The starting design was an antibody Fv of 241 residues, modelled against the arginine-rich strands and loops of a WYL domain-containing protein from Paenibacillus.

Target sequence: MQIQIGQRIEIVYQDRSGKITQRIIDVNGIRNGRIRATCLRNGAPRVFLYNNILAWQPVNKGGAIA

Starting design: VH: QVQLVQSGAEVKKPGSSVKVSCKASGGTSSDDNISWVRQAPGQGLEWMGWIDTFIDRTNYAQKFQGRVIITADESSNTAYMELNSLKSEDTAVYYCAKEIEYEGDDDPNEIFAVMGIWGQGTMVTVSS VL: DIVLTQTPLSLPVSLGDQASISCRSSQSLLHSSSDSNLHWYLQKPGQSPKLLIYKATSRQSGVPDRFSGSGSGTDFTLKISRVEAEDLGVYFCSQSRFFTPRTFGAGTKLELK

In silico complex, binder last:
């Protein structure tokens, strides 16, 4: 199962200092092992290394309120 | 190590168009934006727009909207800026600049894109 | 658009002087962190601009430590502790606040008295 451009996903991510975070991101681009994304909270640009995503799952972007 | 080499100087008549090229050499930078900035003689710097090759989008400064077309050809590592309906006030040196991504201090995943590598400039002179 | 106001526009110095250049933004250049979207460039005569300082305080690789940037939000300063001949030229501040067009200050010409 591959992450796709245009998806909203929840990720568990380990940064280079070893800190683990959980985030919901909109995927804007995927290239050379890098994911360019937008943080949902403020829309600020973010970059994630694909290999540092420990887990991920799709999140419903629209439709019925959960 | 990355260098940006621009096309040569041009002399144009009012009402015509110019297309300036910007070729990247050395290293690879497939994730960077290319910005275009101009400088009229003796004046300051004016950002014209950029192309984001990562997501295939362009953004133009309002002043140039409708007159500027910024494109890129990935196979040749070349970006282009075309400016139409030239006027004498368009006489300037035109620069391309590659955006370098820097990490945020509080969140290392936050990116700050900064014009870090500049081409040598292309003089465009518009006169009758 | 965000207006950047630089002062002074001309700064005559002797070699070895301390120099200080101010940049004031019409809007805050903070976004989602304490990082300010304010950058400093030097343009020497006949050359392209070169990046000196990014995110208000961070020196670009290869920039001597006599250059320092300070400030946050709306008010920023570039300092040169001891001016050398190679430092002469025009200094620009620039902002890259997310979702707005990039803009530049009008420039400060650092020149010999």
């Amino acid at each position: 199962m591959q992450i796709q451009i245009g998806q909203r996903i929840e990720i568990v991510y380990q940064d280079r200092s070893g800190k683990i975070t959980q985030r919901i991101i909109d995927v804007n681009g995927i290239r050379n092992g890098r994911i360019r994304a937008t943080c949902l909270r403020n829309g600020a640009p973010r970059v994630f290394l694909y290999n540092n995503i420990l887990a991920w799952q799709p999140v419903n972007k629209g439709g019925a309120i959960a | 190590q990355v260098q940006l080499v621009q096309s040569g100087a041009e002399v144009k008549k009012p009402g015509s168009s110019v297309k300036v090229s910007c070729k990247a050499s050395g290293g690879t930078s497939s994730d960077d934006n290319i910005s275009w900035v101009r400088q009229a003689p003796g004046q300051g710097l004016e950002w014209m727009g950029w192309i984001d090759t990562f997501i295939d989008r362009t953004n133009y400064a309002q002043k140039f909207q409708g007159r500027v077309i910024i494109t890129a050809d990935e196979s040749s590592n070349t970006a282009y800026m075309e400016l139409n309906s030239l006027k004498s006030e368009d006489t300037a040196v035109y620069y391309c600049a590659k955006e370098i991504e820097y990490e945020g201090d509080d969140d290392p995943n936050e990116i700050f894109a900064v014009m870090g590598i500049w081409g040598q400039g292309t003089m465009v002179t518009v006169s009758s | 658009d965000i207006v950047l106001t630089q002062t002074p526009l001309s700064l005559p110095v002797s070699l070895g002087d301390q120099a200080s250049i101010s940049c004031r933004s019409s809007q805050s250049l903070l976004h989602s962190s304490s990082d300010s979207n304010l950058h400093w460039y030097l343009q020497k005569p006949g050359q392209s601009p070169k990046l000196l300082i990014y995110k208000a305080t961070s020196r670009q690789s290869g920039v001597p430590d006599r250059f320092s940037g300070s400030g946050s939000g709306t008010d920023f300063t570039l300092k040169i502790s001891r001016v050398e001949a190679e430092d002469l030229g025009v200094y620009f501040c620039s902002q890259s606040r997310f979702f707005t067009p990039r803009t530049f200050g009008a420039g400060t010409k650092l020149e010999l008295k």

All structures and outcomes here were computed predictions, not laboratory measurements. Binder residues carry the prefix H: (heavy) or L: (light), target residues carry none, and numbering is sequential along each chain rather than by an antibody scheme.

CDR-H3 lay along a target strand, with backbone hydrogen bonds from H:Asn109 to Val47 and from H:Ile111 to Pro45. Around these, salt bridges joined H:Glu101 to Arg34 and Arg36, H:Glu103 to Arg16, H:Asp107 to Arg23 and Arg46, and H:Glu110 to Arg46. In CDR-H2, H:Phe54 rested on Gly29, Ile30, Arg31 and Arg36, and H:Ile55 on Asn28. H:Asp31, H:Asp52 and the framework residue H:Glu74 paired with Arg34, Arg36 and Arg31, respectively. The light chain covered Gly43 to Pro45 through L:His31, L:Phe98 and L:Phe99.

In trial 1, the binder was given L:F98P and was predicted to bind about as well as the starting design, which remained the reference (the best design so far). In CDR-L3, the phenylalanine had lain against Ala44 and Pro45, whereas the proline made no lasting contact. The salt bridge from H:Glu101 to Arg36 also disappeared, so these interactions seemed dispensable in this setting.

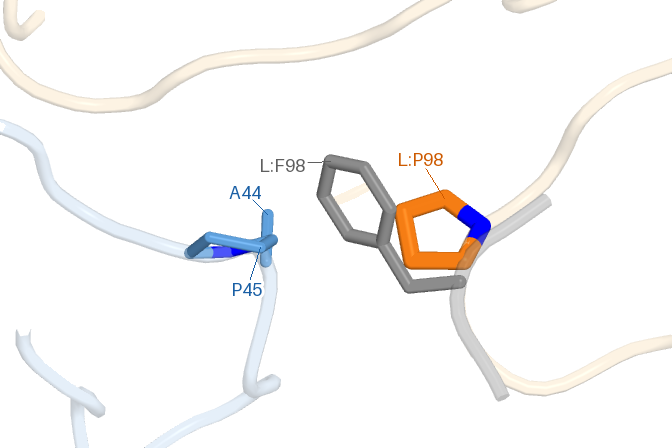
L:F98P beside target Ala44 and Pro45, with the old side chain in gray, the new one in orange and target residues in blue. In every panel, a dashed line is a polar contact in that particular model; only those that persist from model to model count as bonds in the text.

In trial 2, H:E101V appeared to diminish predicted affinity. The CDR-H3 glutamate had paired with Arg34 and Arg36, and the valine variant could not be placed reliably on the target. A short, nonpolar side chain cannot balance arginine's charge, which may explain the loss.

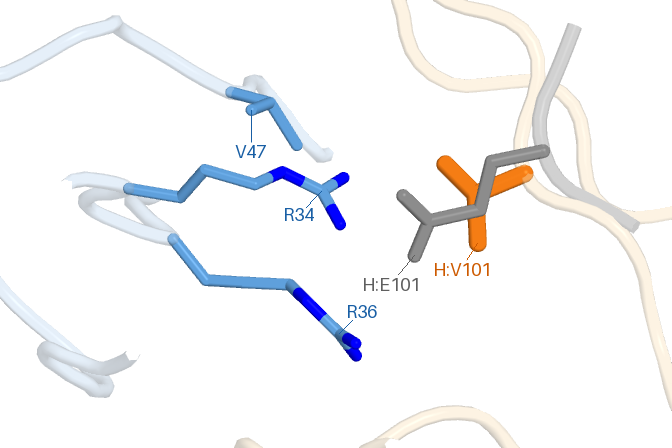
H:E101V laid onto the earlier design's pose, with target Arg34, Arg36 and Val47.

In trial 3, the effect of L:S32N on computed binding, judged against the reference, was about neutral. Neither serine nor asparagine held a steady contact with the target from this CDR-L1 position, and the replacement was not kept.

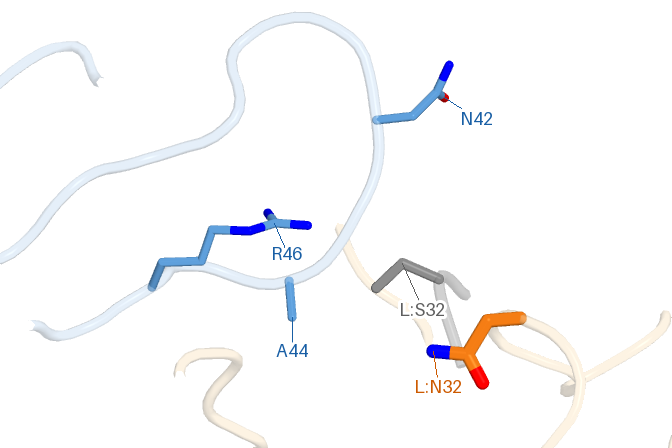
L:S32N with target Asn42, Ala44 and Arg46.

In trial 4, H:D31E/H:A113Q/L:H31L was a winner for predicted binding and became the reference. In CDR-H1, the longer H:Glu31 preserved the aspartate's salt bridge to Arg34, while in CDR-L1, L:Leu31 sat against Ala44 as the histidine had. In CDR-H3, H:Gln113 grazed Arg36, where alanine had made no steady contact, and nearby H:Ile111 gained packing against the same arginine. A closer fit around Arg36 may have helped, but no single replacement could be credited.

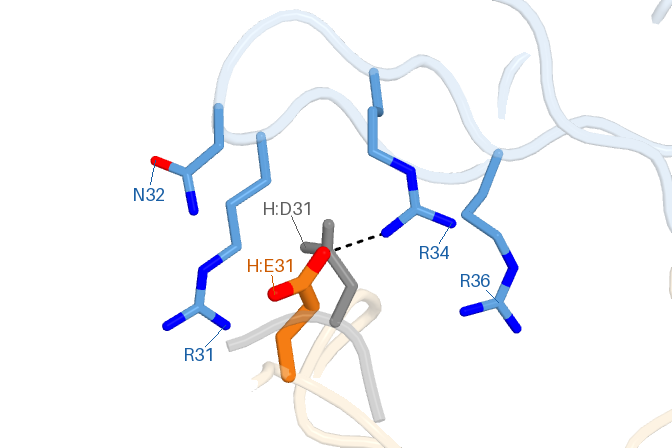
H:D31E with target Arg31, Asn32, Arg34 and Arg36.

In trial 5, H:F54Y was predicted to bind far worse than the reference. The phenylalanine ring had nestled among Gly29, Ile30, Arg31, Arg34 and Arg36, and with tyrosine no dependable pose emerged. Since tyrosine adds only a hydroxyl, the site probably lacked either the room or a hydrogen-bond partner for a polar group at the ring's tip.

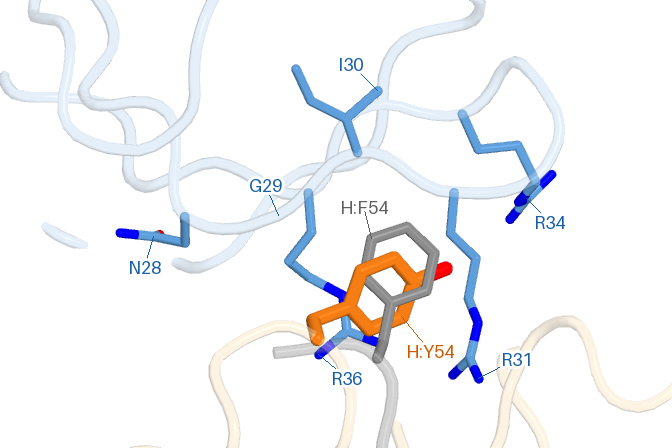
H:F54Y with target Asn28, Gly29, Ile30, Arg31, Arg34 and Arg36.

In trial 6, when H:E101Y/H:D107H/H:I111V was made, modelled binding fell sharply. In the reference, H:Glu101 paired with Arg34 and H:Asp107 with Arg23 and Arg46, while H:Ile111 pressed against Arg36, Pro45 and Val47. The variant's position on the target was uncertain. Removing acids while shortening a hydrophobic side chain plausibly undermined CDR-H3, although the contributions could not be separated.

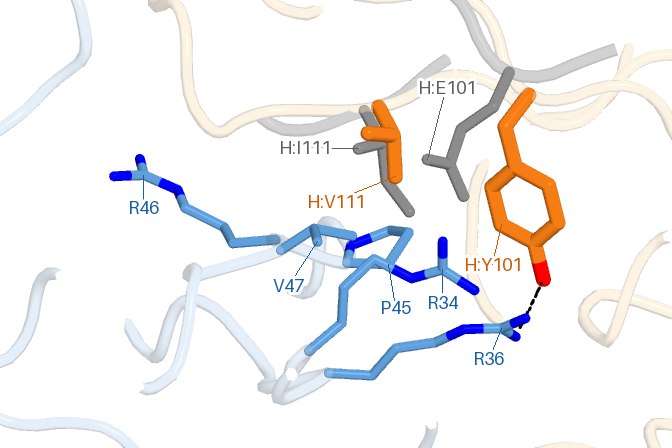
H:I111V and H:E101Y with target Arg34, Arg36, Pro45, Arg46 and Val47.

In trial 7, a binder given H:F54D/H:I55D/H:E110W was expected to bind much worse. The replacements removed the H:Phe54 ring, the H:Ile55 side chain that lay on Asn28 and Arg36, and the H:Glu110 side chain beside Arg46, and no trustworthy complex resulted. The binder had become more negative overall, which suggested that charge alone could not substitute for fit, even on this basic surface.

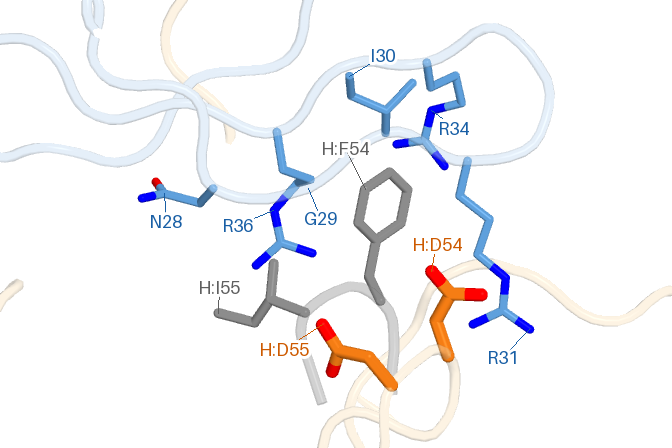
H:F54D and H:I55D laid onto the earlier design's pose, with target Asn28 to Arg31, Arg34 and Arg36.

In trial 8, H:F54Q/H:E101T/L:F99L seemed to diminish computed affinity greatly. Flexible, polar glutamine replaced the CDR-H2 ring, threonine removed a charged partner of Arg34, and leucine replaced the ring over Gly43. New contacts could not be assigned with confidence. Both heavy-chain positions had already been sensitive to single replacements, so the result said little about L:F99L.

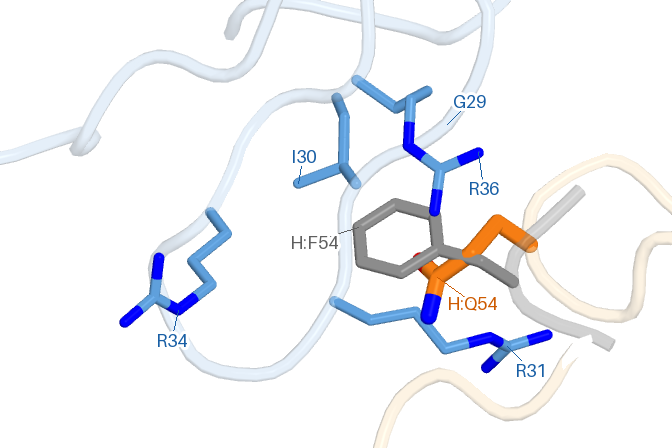
H:F54Q with target Gly29, Ile30, Arg31, Arg34 and Arg36.

In trial 9, the effect of L:F98P on predicted binding, now judged against the trial 4 design, was an improvement, and the variant became the reference. Phenylalanine had contacted Ala44 and Pro45, and this time the proline stayed against Pro45. Proline restricts the backbone and may have steadied CDR-L3, but the contacts alone did not explain the gain. Because the same replacement had been neutral in trial 1, its value apparently depended on the changes adopted in between.

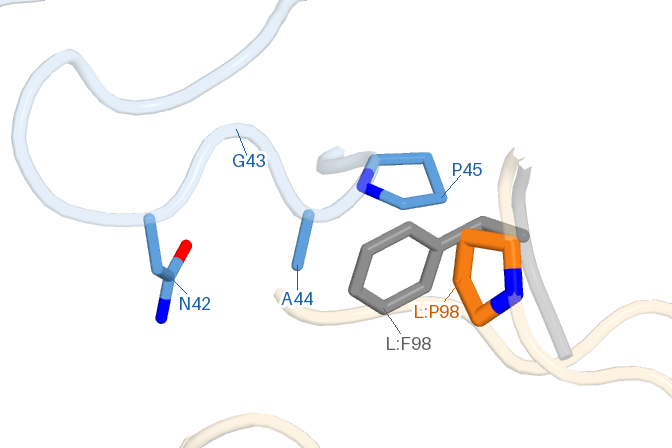
L:F98P with target Asn42, Gly43, Ala44 and Pro45.

In trial 10, L:S32A lost to the reference in modelled binding. Serine and alanine both only brushed Asn42, Ala44 and Arg46, so the contacts gave no clear cause. Since asparagine had been tolerated in the starting design, a polar group may have suited this position better than a methyl group.

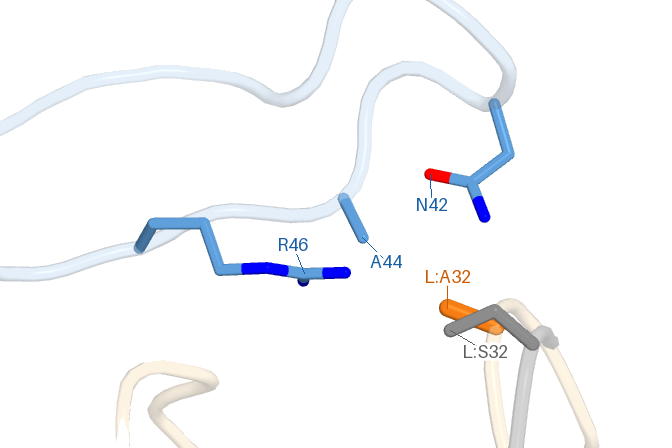
L:S32A with target Asn42, Ala44 and Arg46.

In trial 11, H:Q113E/L:Q60E/L:F99N was predicted to bind worse than the reference. H:Glu113 turned the glutamine's glancing contact with Arg36 into a salt bridge, and in CDR-L2 neither L:Gln60 nor L:Glu60 engaged the target. L:Asn99 scarcely reached Gly43, which the phenylalanine had covered. Glycine leaves its backbone open to a flat ring, and losing that packing may have outweighed the new salt bridge, although no replacement was tested alone.

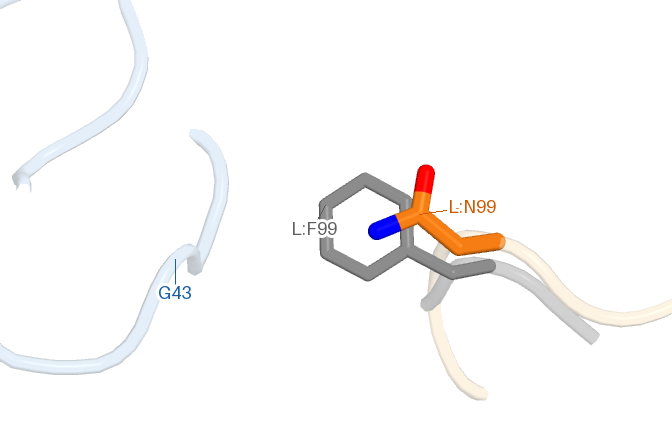
L:F99N with target Gly43.

In trial 12, with H:F54S/H:N109Y/H:I111T in place, computed binding dropped steeply. H:Asn109 had fitted against Tyr13, Arg23 and Phe48 while hydrogen bonding to Arg23 and the Val47 backbone, an arrangement that bulky tyrosine was unlikely to reproduce. Serine removed the CDR-H2 ring, and threonine put a smaller, polar side chain where H:Ile111 had met Arg36, Pro45 and Val47. The variant had no well-defined pose, and any of these changes could have been responsible.

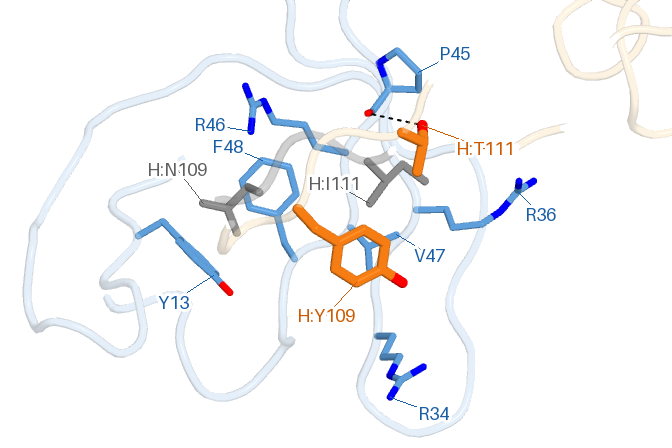
H:N109Y and H:I111T with target Tyr13, Arg34, Arg36 and Pro45 to Phe48.

In trial 13, the binder was given L:S32D and was predicted to bind better, making this variant the reference. Where serine had only skimmed Asn42, Ala44 and Arg46, aspartate settled against Asn42 and formed a salt bridge with Arg46. Charge was the likely cause, because the similarly sized but uncharged asparagine had brought no gain, albeit in an earlier background.

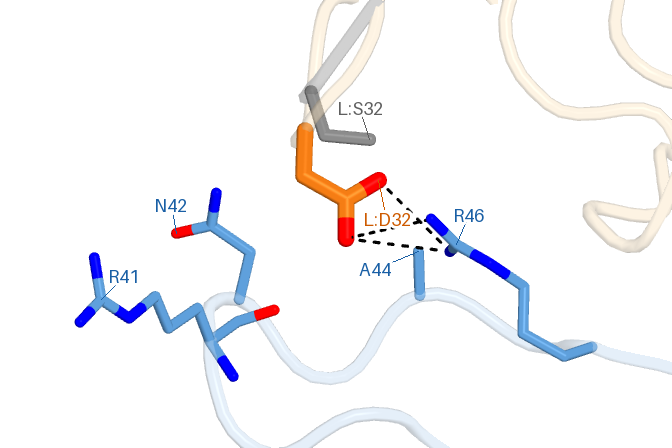
L:S32D with target Arg41, Asn42, Ala44 and Arg46.

In trial 14, H:I55R appeared to lower modelled affinity. Isoleucine had rested on Asn28 and Arg36, whereas arginine found no stable partner. Its neighbours also loosened: H:Asp52 lost its salt bridge to Arg36, H:Thr53 its backbone hydrogen bond to Arg31, and H:Phe54 its contact with Ile30. Salt bridges gained from H:Glu31 to Arg36 and from H:Glu110 to Arg46, with packing of H:Asn109 against Arg46, did not compensate. Repulsion from the target's arginines may have displaced CDR-H2.

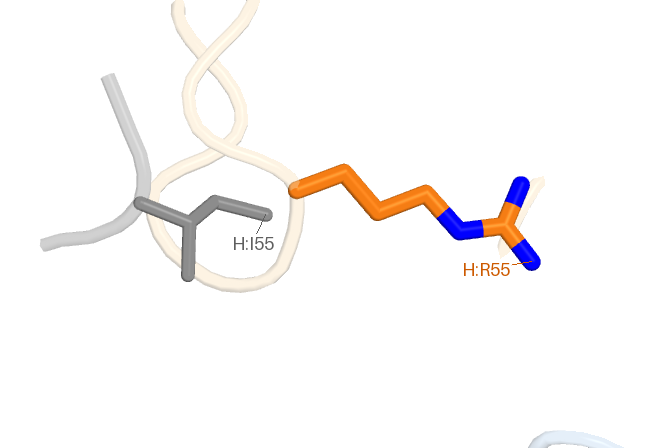
H:I55R with the old binder laid onto the new pose and no target residue near enough to be drawn.

In trial 15, the effect of H:I55W/H:Q113S/L:D32K on predicted binding was a large reduction. Tryptophan added bulk where isoleucine had met Asn28 and Arg36, serine shortened a side chain that had just reached Arg36, and lysine reversed the charge that had paired with Arg46. Crowding and repulsion were both plausible, but the pose was too uncertain to show either.

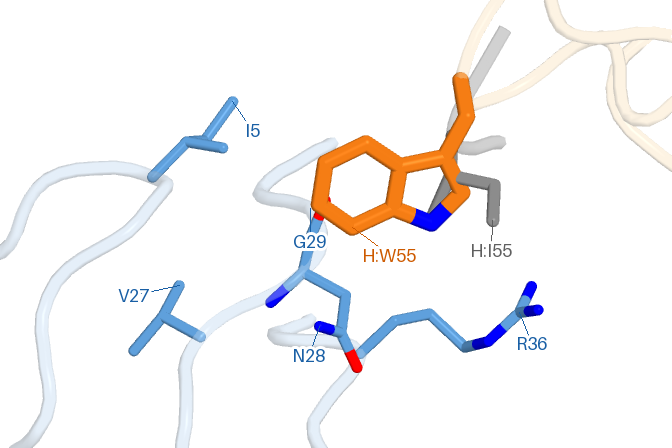
H:I55W laid onto the earlier design's pose, with target Ile5, Val27, Asn28, Gly29 and Arg36.

In trial 16, H:E103S/H:Q113H/L:D32Y lost by a wide margin in computed binding. H:Ser103 gave up the glutamate's salt bridge to Arg16, and L:Tyr32 stayed against Asn42 but lacked the aspartate's bridge to Arg46. H:His113, like glutamine, touched Arg36 only lightly. H:Asp107 and H:Ile111 gained packing against Arg46, but the lost charge pairs probably mattered more, in proportions that remained unknown.

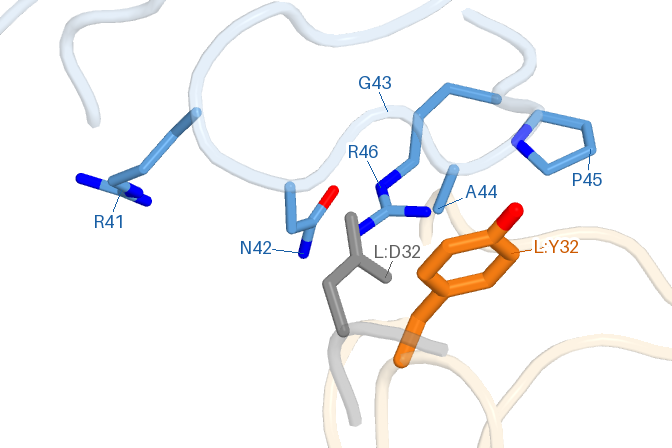
L:D32Y with target Arg41 to Arg46.

The best design overall was that of trial 13, which carried H:D31E/H:A113Q/L:H31L/L:S32D/L:F98P. It was predicted to bind far better than the starting design, and its interface was modelled with confidence.

Final design: VH: QVQLVQSGAEVKKPGSSVKVSCKASGGTSSEDNISWVRQAPGQGLEWMGWIDTFIDRTNYAQKFQGRVIITADESSNTAYMELNSLKSEDTAVYYCAKEIEYEGDDDPNEIFQVMGIWGQGTMVTVSS VL: DIVLTQTPLSLPVSLGDQASISCRSSQSLLLDSSDSNLHWYLQKPGQSPKLLIYKATSRQSGVPDRFSGSGSGTDFTLKISRVEAEDLGVYFCSQSRPFTPRTFGAGTKLELK

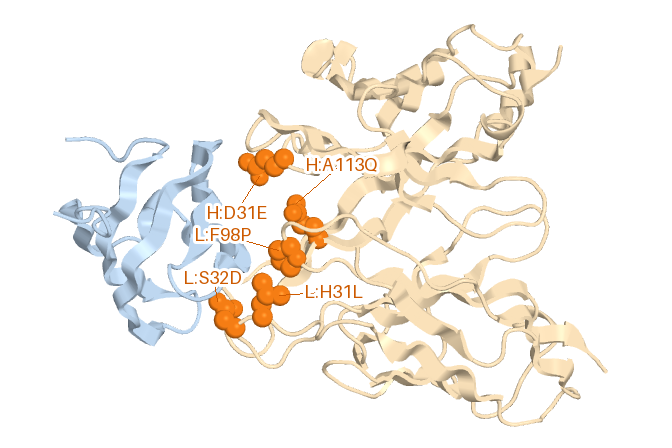
The whole final complex, with the target in pale blue, the binder in pale orange and side chains that differ from the start as orange spheres.

Taken together, the predictions favored a binder that met this target's arginines with well-placed acids around closely fitted nonpolar side chains. Single replacements supported glutamate at H:101 facing Arg34, aspartate at L:32 facing Arg46, phenylalanine at H:54 over Gly29 to Arg31, and isoleucine at H:55 against Asn28 and Arg36. Combined replacements gave less direct support to the acids H:Glu103 and H:Asp107, the small amide H:Asn109 and hydrophobic H:Ile111 along Pro45 to Val47, and aromatic L:Phe99 over Gly43. H:Glu31, H:Gln113 and L:Leu31 were favored as a group, and proline at L:98 only once they were present. The predictions argued against removing or reversing the paired acids, adding positive charge near the arginines, giving up packing for extra negative charge, and altering H:Phe54 even by a hydroxyl.